# Editing a helical minibinder against the UPF0235 protein L21SP4_01839

How does a helical binder grip a surface that is both highly charged and partly nonpolar? This site on L21SP4_01839, a UPF0235 protein from the PVC group of bacteria, is made mostly of loops and strands, with arginines and lysines lying beside prolines, valines and serines. An arginine offers both a charged tip and a hydrocarbon stem, so a side chain facing it can pair with the charge or lie along the carbons.

Target sequence: MPWLSQTDDGVVLRVRVSPRSSKTGVQGEYGDELKIRLQSPPVDGKANKALLKFLAEKLGTAPGCLELRSGERGRSKRILVRGLGCEDIRRKLT

Starting binder, 78 residues: SAFVERFIAELYADYGSVYGGFPNFDERFERFLRQNSDLFARYERAKDRGASDDEIDNIKDEIQDALERFAKELERNR

Predicted structure:
Amino acid sequence: MPWLSQTDDGVVLRVRVSPRSSKTGVQGEYGDELKIRLQSPPVDGKANKALLKFLAEKLGTAPGCLELRSGERGRSKRILVRGLGCEDIRRKLT
Amino acid sequence: SAFVERFIAELYADYGSVYGGFPNFDERFERFLRQNSDLFARYERAKDRGASDDEIDNIKDEIQDALERFAKELERNR
Repeated sequence: MPWLSQTDDGVVLRVRVSPRSSKTGVQGEYGDELKIRLQSPPVDGKANKALLKFLAEKLGTAPGCLELRSGERGRSKRILVRGLGCEDIRRKLT
Repeated sequence: SAFVERFIAELYADYGSVYGGFPNFDERFERFLRQNSDLFARYERAKDRGASDDEIDNIKDEIQDALERFAKELERNR
């Protein structure tokens, strides 16, 4: 599964965000990334906040279990998830 | 059309909120619009013909790719 990687710290998600979309939700797999639509603007950390909120809700986890590891300013982002396995994450996001 | 003008105004406000203080931001944003006029024309035509939200979102996604490159260029040449 190219958008999930098990690490010592948890599972790393590789996502690509599409800001200012009509709705918030998982769009599907795109290359090695999971494509996620967000209604938020693309700048000022707003997309990052919206992304983490969406993922916490979708995964059923506390926001503190999610950490943005890379892509603060870019559309391609890596997010660490603590407390869930790859299969659980895959089932909840697909 | 009013659709494309409103969308450009949103993008200008979005990127201006972060990059508006950079040298020549207004001229650099106008150049971006000219360099990507085909994408904005596609958006306009799709809106005018009432294309689906999914088709519109896909065109916006291509525009956001171009904006990402624009923002990286701004930061590199502050």

The structures and all statements about binding here come from calculation, with no laboratory measurement behind them. A script chooses the edits, and each candidate is made from the running best and compared with it.

## E75K

In helix 3, binder Glu75 forms a salt bridge with Arg73 in a target loop. What happens when its charge is reversed?

Predicted binding is weaker, and the starting design remains the running best. Lys75 finds no lasting partner, and contacts shift in helix 1, where binder Tyr15 leaves target Pro42 and Val43. The likely cause is that an attractive pair has become two positive charges.

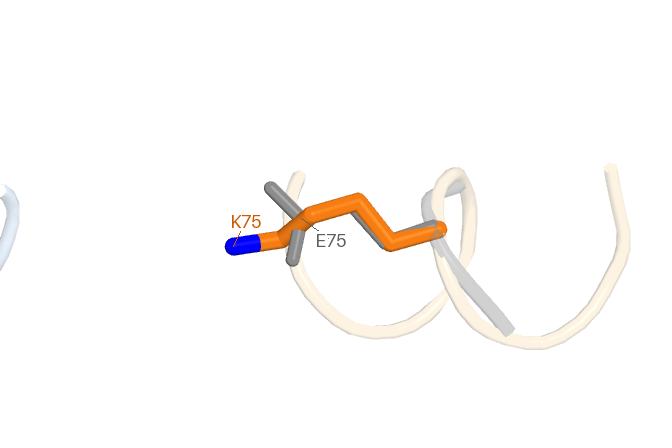
E75K, with the old binder laid onto the new pose and no target residue near enough to draw; in the close-ups, old side chains are gray, new ones orange and target residues blue. In every panel, a dashed line is a polar contact in that particular model; the description keeps to bonds found in a majority of the models.

## E68R

Binder Glu68, also in helix 3, pairs with target Arg16, rests against target Arg75 and hydrogen-bonds to that residue's backbone. How does arginine fare here?

The calculation disfavors it, so it is dropped. Arg68 still touches target Arg75 but makes neither the salt bridge nor the hydrogen bond. It probably brings positive charge to an already positive patch without adding useful contact.

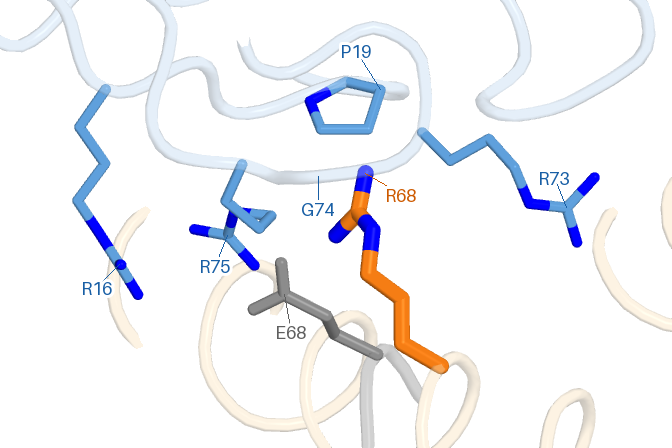
E68R with target Arg16, Pro19, Arg73, Gly74 and Arg75.

## E10I

In helix 1, binder Glu10 lies against the target's loop residue Arg20 and forms a salt bridge with it. What does a branched hydrocarbon do in its place?

It brings a predicted gain, and E10I enters the running best. Ile10 keeps the contact with Arg20 without the charge pair. Isoleucine may cover the arginine's stem well, while binder Asp14 still supplies a negative partner for its tip.

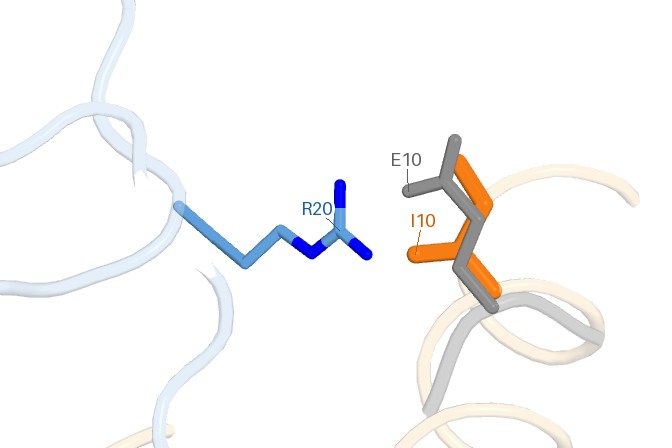
E10I with target Arg20.

## Q64M

Binder Gln64, midway along helix 3, touches target Pro19 and Arg75. What follows from exchanging its amide for methionine's thioether?

This candidate is predicted to bind more tightly, and Q64M is carried forward. Met64 keeps both neighbors and also reaches target Arg20 and Pro42, although binder Glu68 loses its salt bridge with target Arg16. A flexible, nonpolar chain plausibly fits between the proline rings better than an amide does.

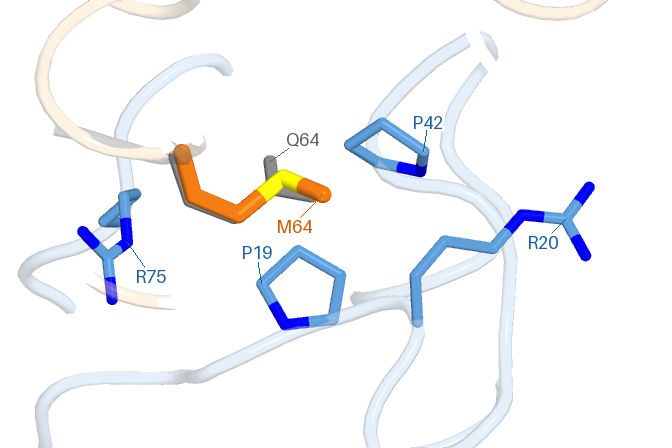
Q64M with target Pro19, Arg20, Pro42 and Arg75.

## R6D

Binder Arg6, in helix 1, has no persistent contact with the target. Does making it negative matter against such a positive site?

Predicted binding is essentially unchanged, and the running best keeps Arg6. Asp6 is also out of contact, though the bridge from binder Glu68 to target Arg16 reappears. Charge away from the interface seems to count for little, at least here.

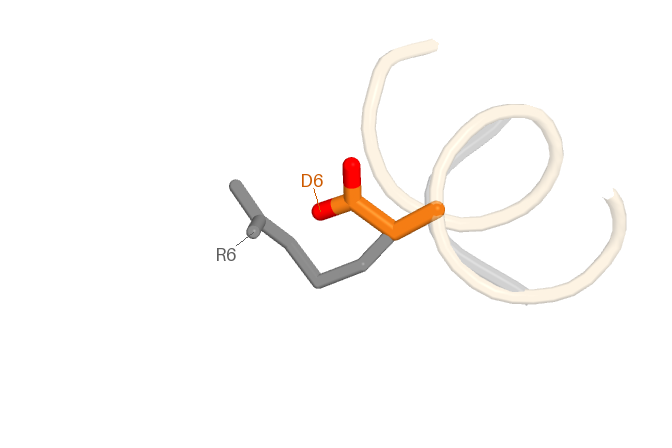
R6D, with no target residue near enough to draw.

## E75L

Binder Glu75 still pairs with target Arg73. How does an uncharged leucine compare?

The result is a predicted loss, so glutamate stays. Leu75 only grazes Arg73, and the return of the bridge between binder Glu68 and target Arg16 does not compensate. Taken with the lysine result, this suggests that the attraction itself matters, beyond simply avoiding repulsion.

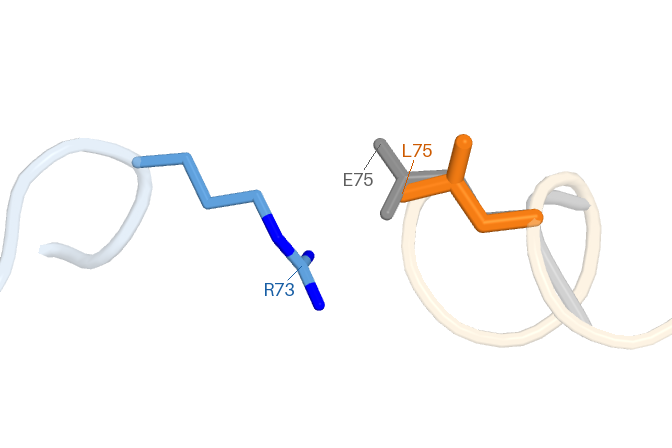
E75L with target Arg73.

## E68Y

In the running best, binder Glu68 touches target Arg75 and hydrogen-bonds to its backbone, without a bridge to target Arg16. What does a tyrosine make of this spot?

Predicted binding is stronger, and E68Y joins E10I and Q64M. Tyr68 lies against target Pro19, Pro42, Arg73, Gly74 and Arg75 and hydrogen-bonds to the backbone of Pro42. Binder Asp65 now rests against target Arg75, while binder Met64 leaves it. The ring probably helps by spanning several loops, with its hydroxyl providing a polar anchor.

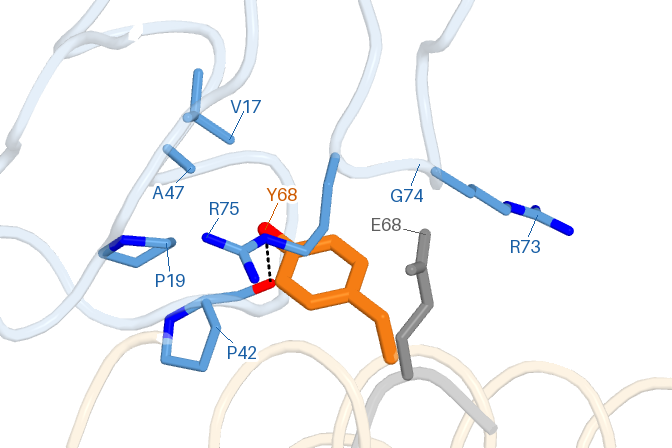
E68Y with target Val17, Pro19, Pro42, Ala47, Arg73, Gly74 and Arg75.

## V18L

Binder Val18, in helix 1, sits against Val43 and Asp44 of a target loop. What is the effect of a slightly longer hydrocarbon?

The leucine candidate is predicted to bind more weakly and is set aside. Despite its size, Leu18 makes only faint contact with those residues. Valine branches closer to the backbone, which may put its methyl groups where this loop can meet them.

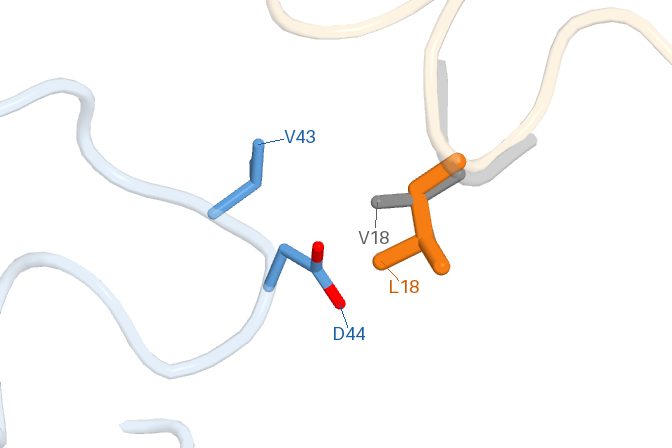
V18L with target Val43 and Asp44.

## D14E

Binder Asp14, in helix 1, forms a salt bridge with target Arg20 and touches target Pro42. What changes when the same charge sits one carbon farther out?

There is a large predicted loss, and Asp14 is retained. Glu14 still pairs with Arg20 but touches target Pro41 instead of Pro42, and binder Ile10 loses contact with Arg20. The extra length may hold the arginine in a position that suits its other neighbors less well.

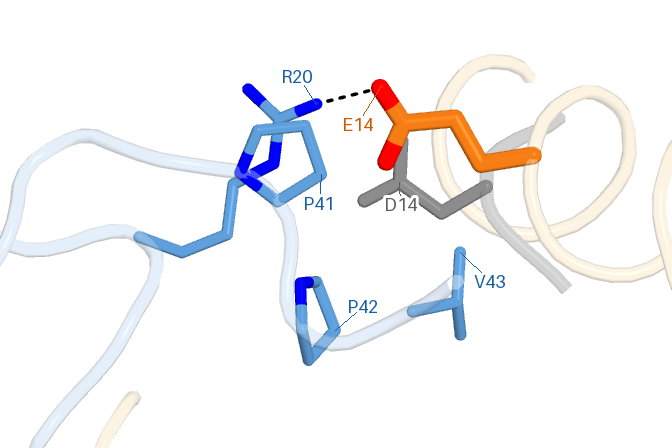
D14E with target Arg20, Pro41, Pro42 and Val43.

## D57I

In helix 3, binder Asp57 touches target Ser21, Ser22 and Arg37. It hydrogen-bonds to the side chain and backbone of Ser22 and forms a salt bridge with Arg37. How does isoleucine do among these residues?

It is strongly disfavored by the calculation and goes no further. Ile57 touches target Gln27 and Arg37 but makes none of those polar bonds. Binder Asp53, Asp54 and Met64 also lose their links to target Ser22, Arg37 and Arg20, respectively. The aspartate appears to organize a polar network that a hydrocarbon cannot sustain.

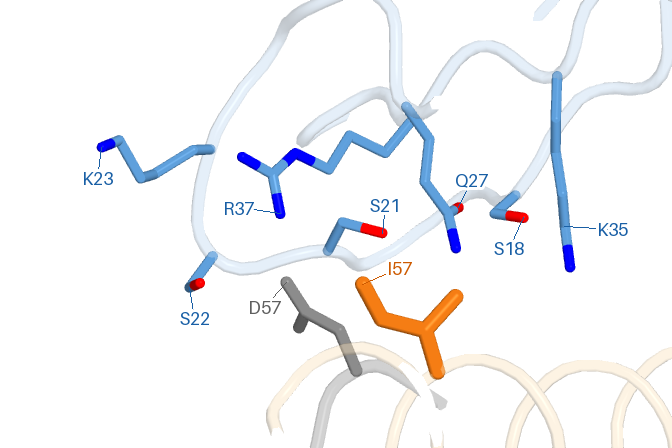
D57I with target Ser18, Ser21, Ser22, Lys23, Gln27, Lys35 and Arg37.

## I10F

Binder Ile10 lies along target Arg20. What happens with an aromatic ring there?

Predicted binding is much weaker, so isoleucine stays. Phe10 still touches Arg20, but binder Met64 no longer does, and binder Asp53 and Asp57 lose close packing with target Ser22. The bulkier ring may disturb how this whole target loop sits against the binder.

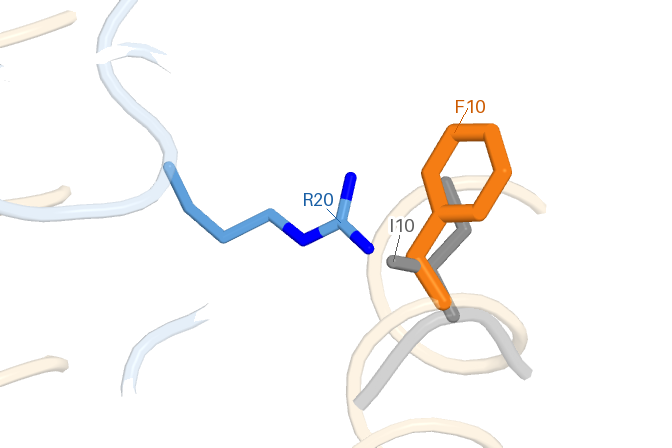
I10F with target Arg20.

## D61Y

Binder Asp61, in helix 3, hydrogen-bonds to target Ser18 and forms salt bridges with target Lys35 and Arg75. A backbone hydrogen bond also links it to Arg75. What does tyrosine do in this setting?

It causes a large predicted loss and is discarded. The calculation cannot place this binder reliably, so no new contacts can be described. Removing a charge shared between positive neighbors and adding a bulky ring could each contribute.

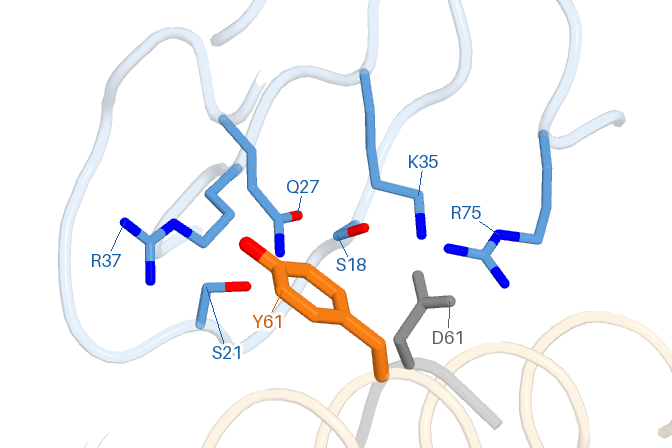
D61Y, with the variant laid onto the earlier design's pose, beside target Ser18, Ser21, Gln27, Lys35, Arg37 and Arg75.

## E75L with Tyr68 present

With binder Tyr68 now touching target Arg73, binder Glu75 both rests against that arginine and pairs with its charge. How does leucine compare in this context?

The calculation again disfavors it, leaving the running best unchanged. Leu75 does lie against Arg73 this time, but nonpolar contact apparently cannot replace the salt bridge.

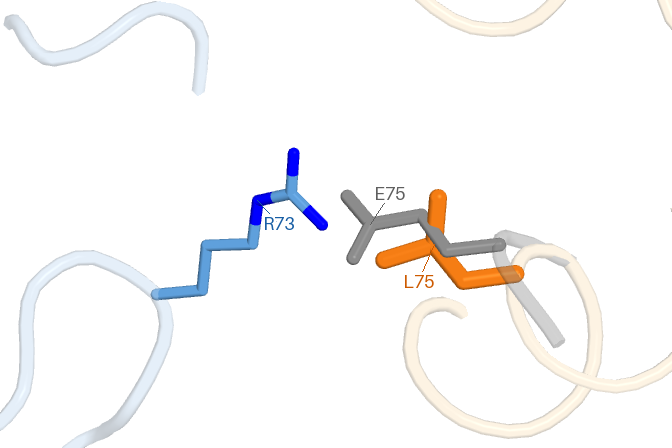
E75L with target Arg73.

## I10Q

Binder Ile10 makes nonpolar contact with target Arg20. What about glutamine, which is polar but uncharged?

This candidate is predicted to bind more weakly, and Ile10 is kept. Gln10 touches Arg20, while binder Met64 loses that contact. Every residue tried at position 10 reaches the arginine, so the preference for isoleucine probably reflects its compact, nonpolar shape.

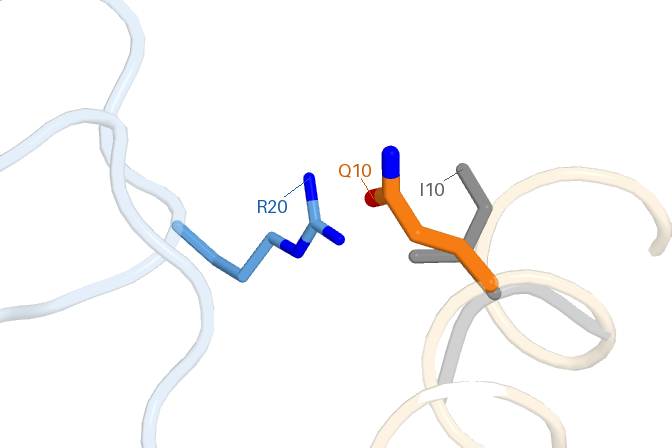
I10Q with target Arg20.

## D14Y

Binder Asp14 pairs with target Arg20 beside target Pro42. How does tyrosine, which can stack against both arginine and proline, behave here?

Predicted binding is far weaker, and the edit is dropped. The modelled arrangement is too uncertain for its contacts to be read. Tyrosine removes the charge and may also be too large for the space.

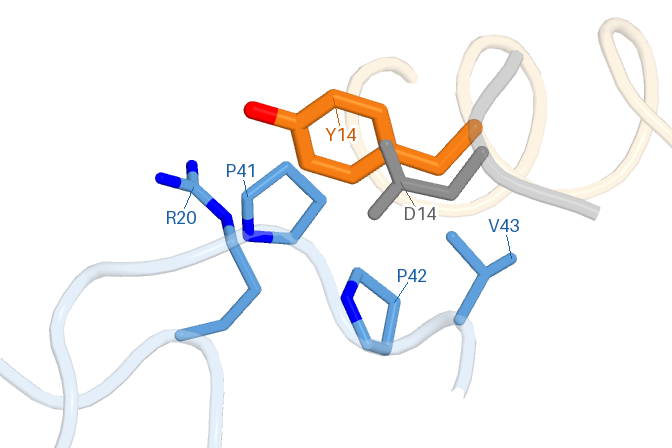
D14Y with target Arg20, Pro41, Pro42 and Val43.

## S17I

Binder Ser17, in helix 1, hydrogen-bonds to target Asp44 in the starting design but only brushes target Val43 in the running best. What comes of offering that valine an isoleucine?

A large predicted loss follows, so serine remains. No dependable binding geometry emerges, and serine's slight contact does not explain so large an effect. Crowding against the target loop is one possibility.

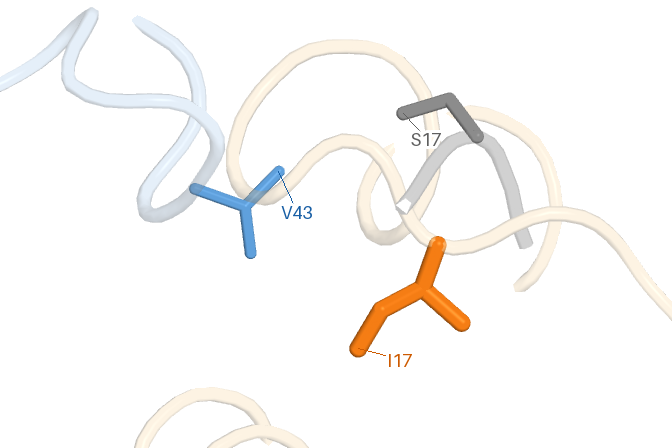
S17I, with the variant laid onto the earlier design's pose, beside target Val43.

## Y68V

Binder Tyr68 touches target Pro19, Pro42 and the stretch from Arg73 to Arg75, and hydrogen-bonds to the Pro42 backbone. How does a small nonpolar residue compare?

Valine is disfavored by the calculation, and tyrosine stays. Val68 reaches only target Arg75, which binder Met64 now touches in place of binder Asp65. Like glutamate and arginine, valine misses the broad contact and the bond to Pro42, which probably explains tyrosine's advantage.

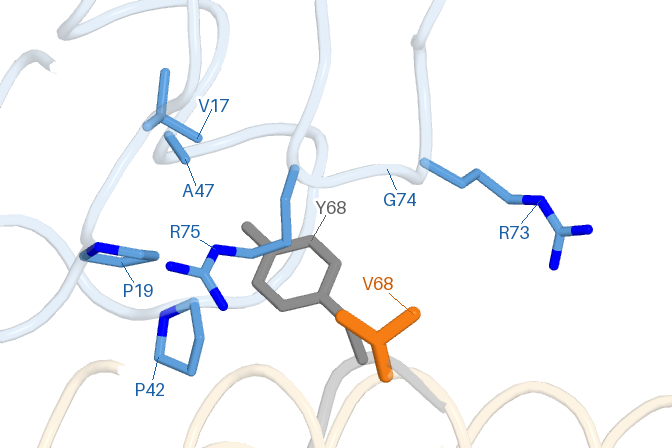
Y68V with target Val17, Pro19, Pro42, Ala47, Arg73, Gly74 and Arg75.

## D14S

Binder Asp14 holds its salt bridge to target Arg20 and its contact with target Pro42. What happens with serine, which is short and polar but neutral?

The candidate is predicted to bind much more weakly and is not kept. Its placement on the target is unreliable. Since glutamate and tyrosine also bring large predicted losses, this position seems to need both aspartate's charge and its short reach.

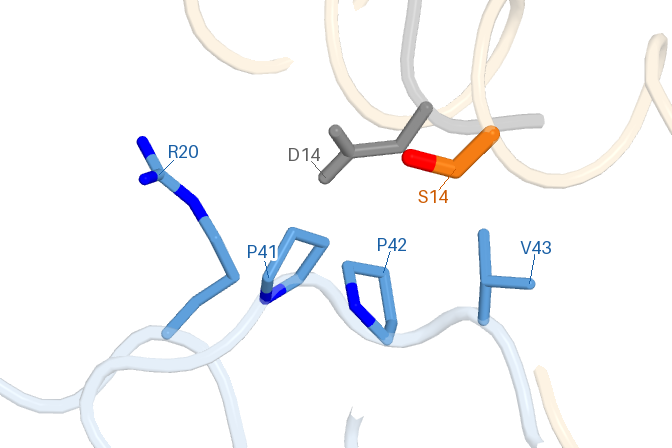
D14S with target Arg20, Pro41, Pro42 and Val43.

## The design with E10I/Q64M/E68Y

Which design comes out best overall? It is the one carrying E10I/Q64M/E68Y, with a confidently modelled interface and far stronger predicted binding than the start.

Final sequence: SAFVERFIAILYADYGSVYGGFPNFDERFERFLRQNSDLFARYERAKDRGASDDEIDNIKDEIMDALYRFAKELERNR

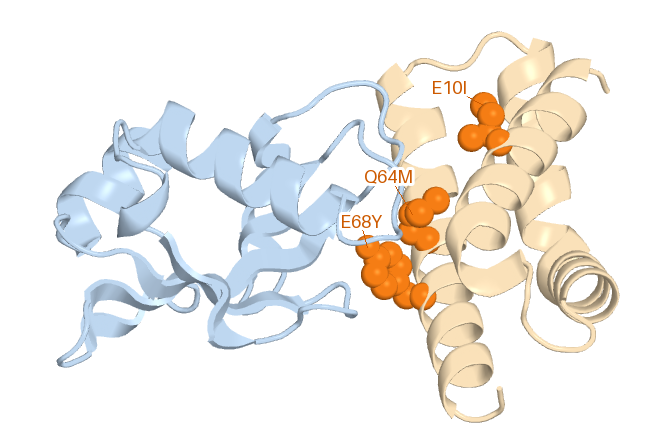
The whole final complex, with the target pale blue, the binder pale orange and the side chains that differ from the start shown as orange spheres.

## What does this target want from a binder?

The predictions favor short acidic side chains at the polar anchors: binder Asp14 against target Arg20, Asp57 against target Ser22 and Arg37, and Asp61 among target Ser18, Lys35 and Arg75. They also favor keeping binder Glu75 paired with target Arg73. Binder Asp54 and Asp65 make further modelled salt bridges, though no edit tests them.

Around the target's prolines and arginine stems, the predictions favor well-fitted, largely nonpolar side chains. On the binder, that means compact Ile10 along target Arg20, flexible Met64 between target Pro19 and Pro42, and Tyr68 spanning the loops with a hydrogen bond to the target backbone. Binder Val18 and Ser17 are best left small beside target Val43.

The calculations argue against positive charge at binder positions 68 and 75, against uncharged replacements for the acidic anchors, and against extra bulk at positions 10, 14, 17 and 18. Trading an acid for a hydrophobic residue is favored here only where the target arginine it faces keeps another acidic partner, and even then the shape has to fit.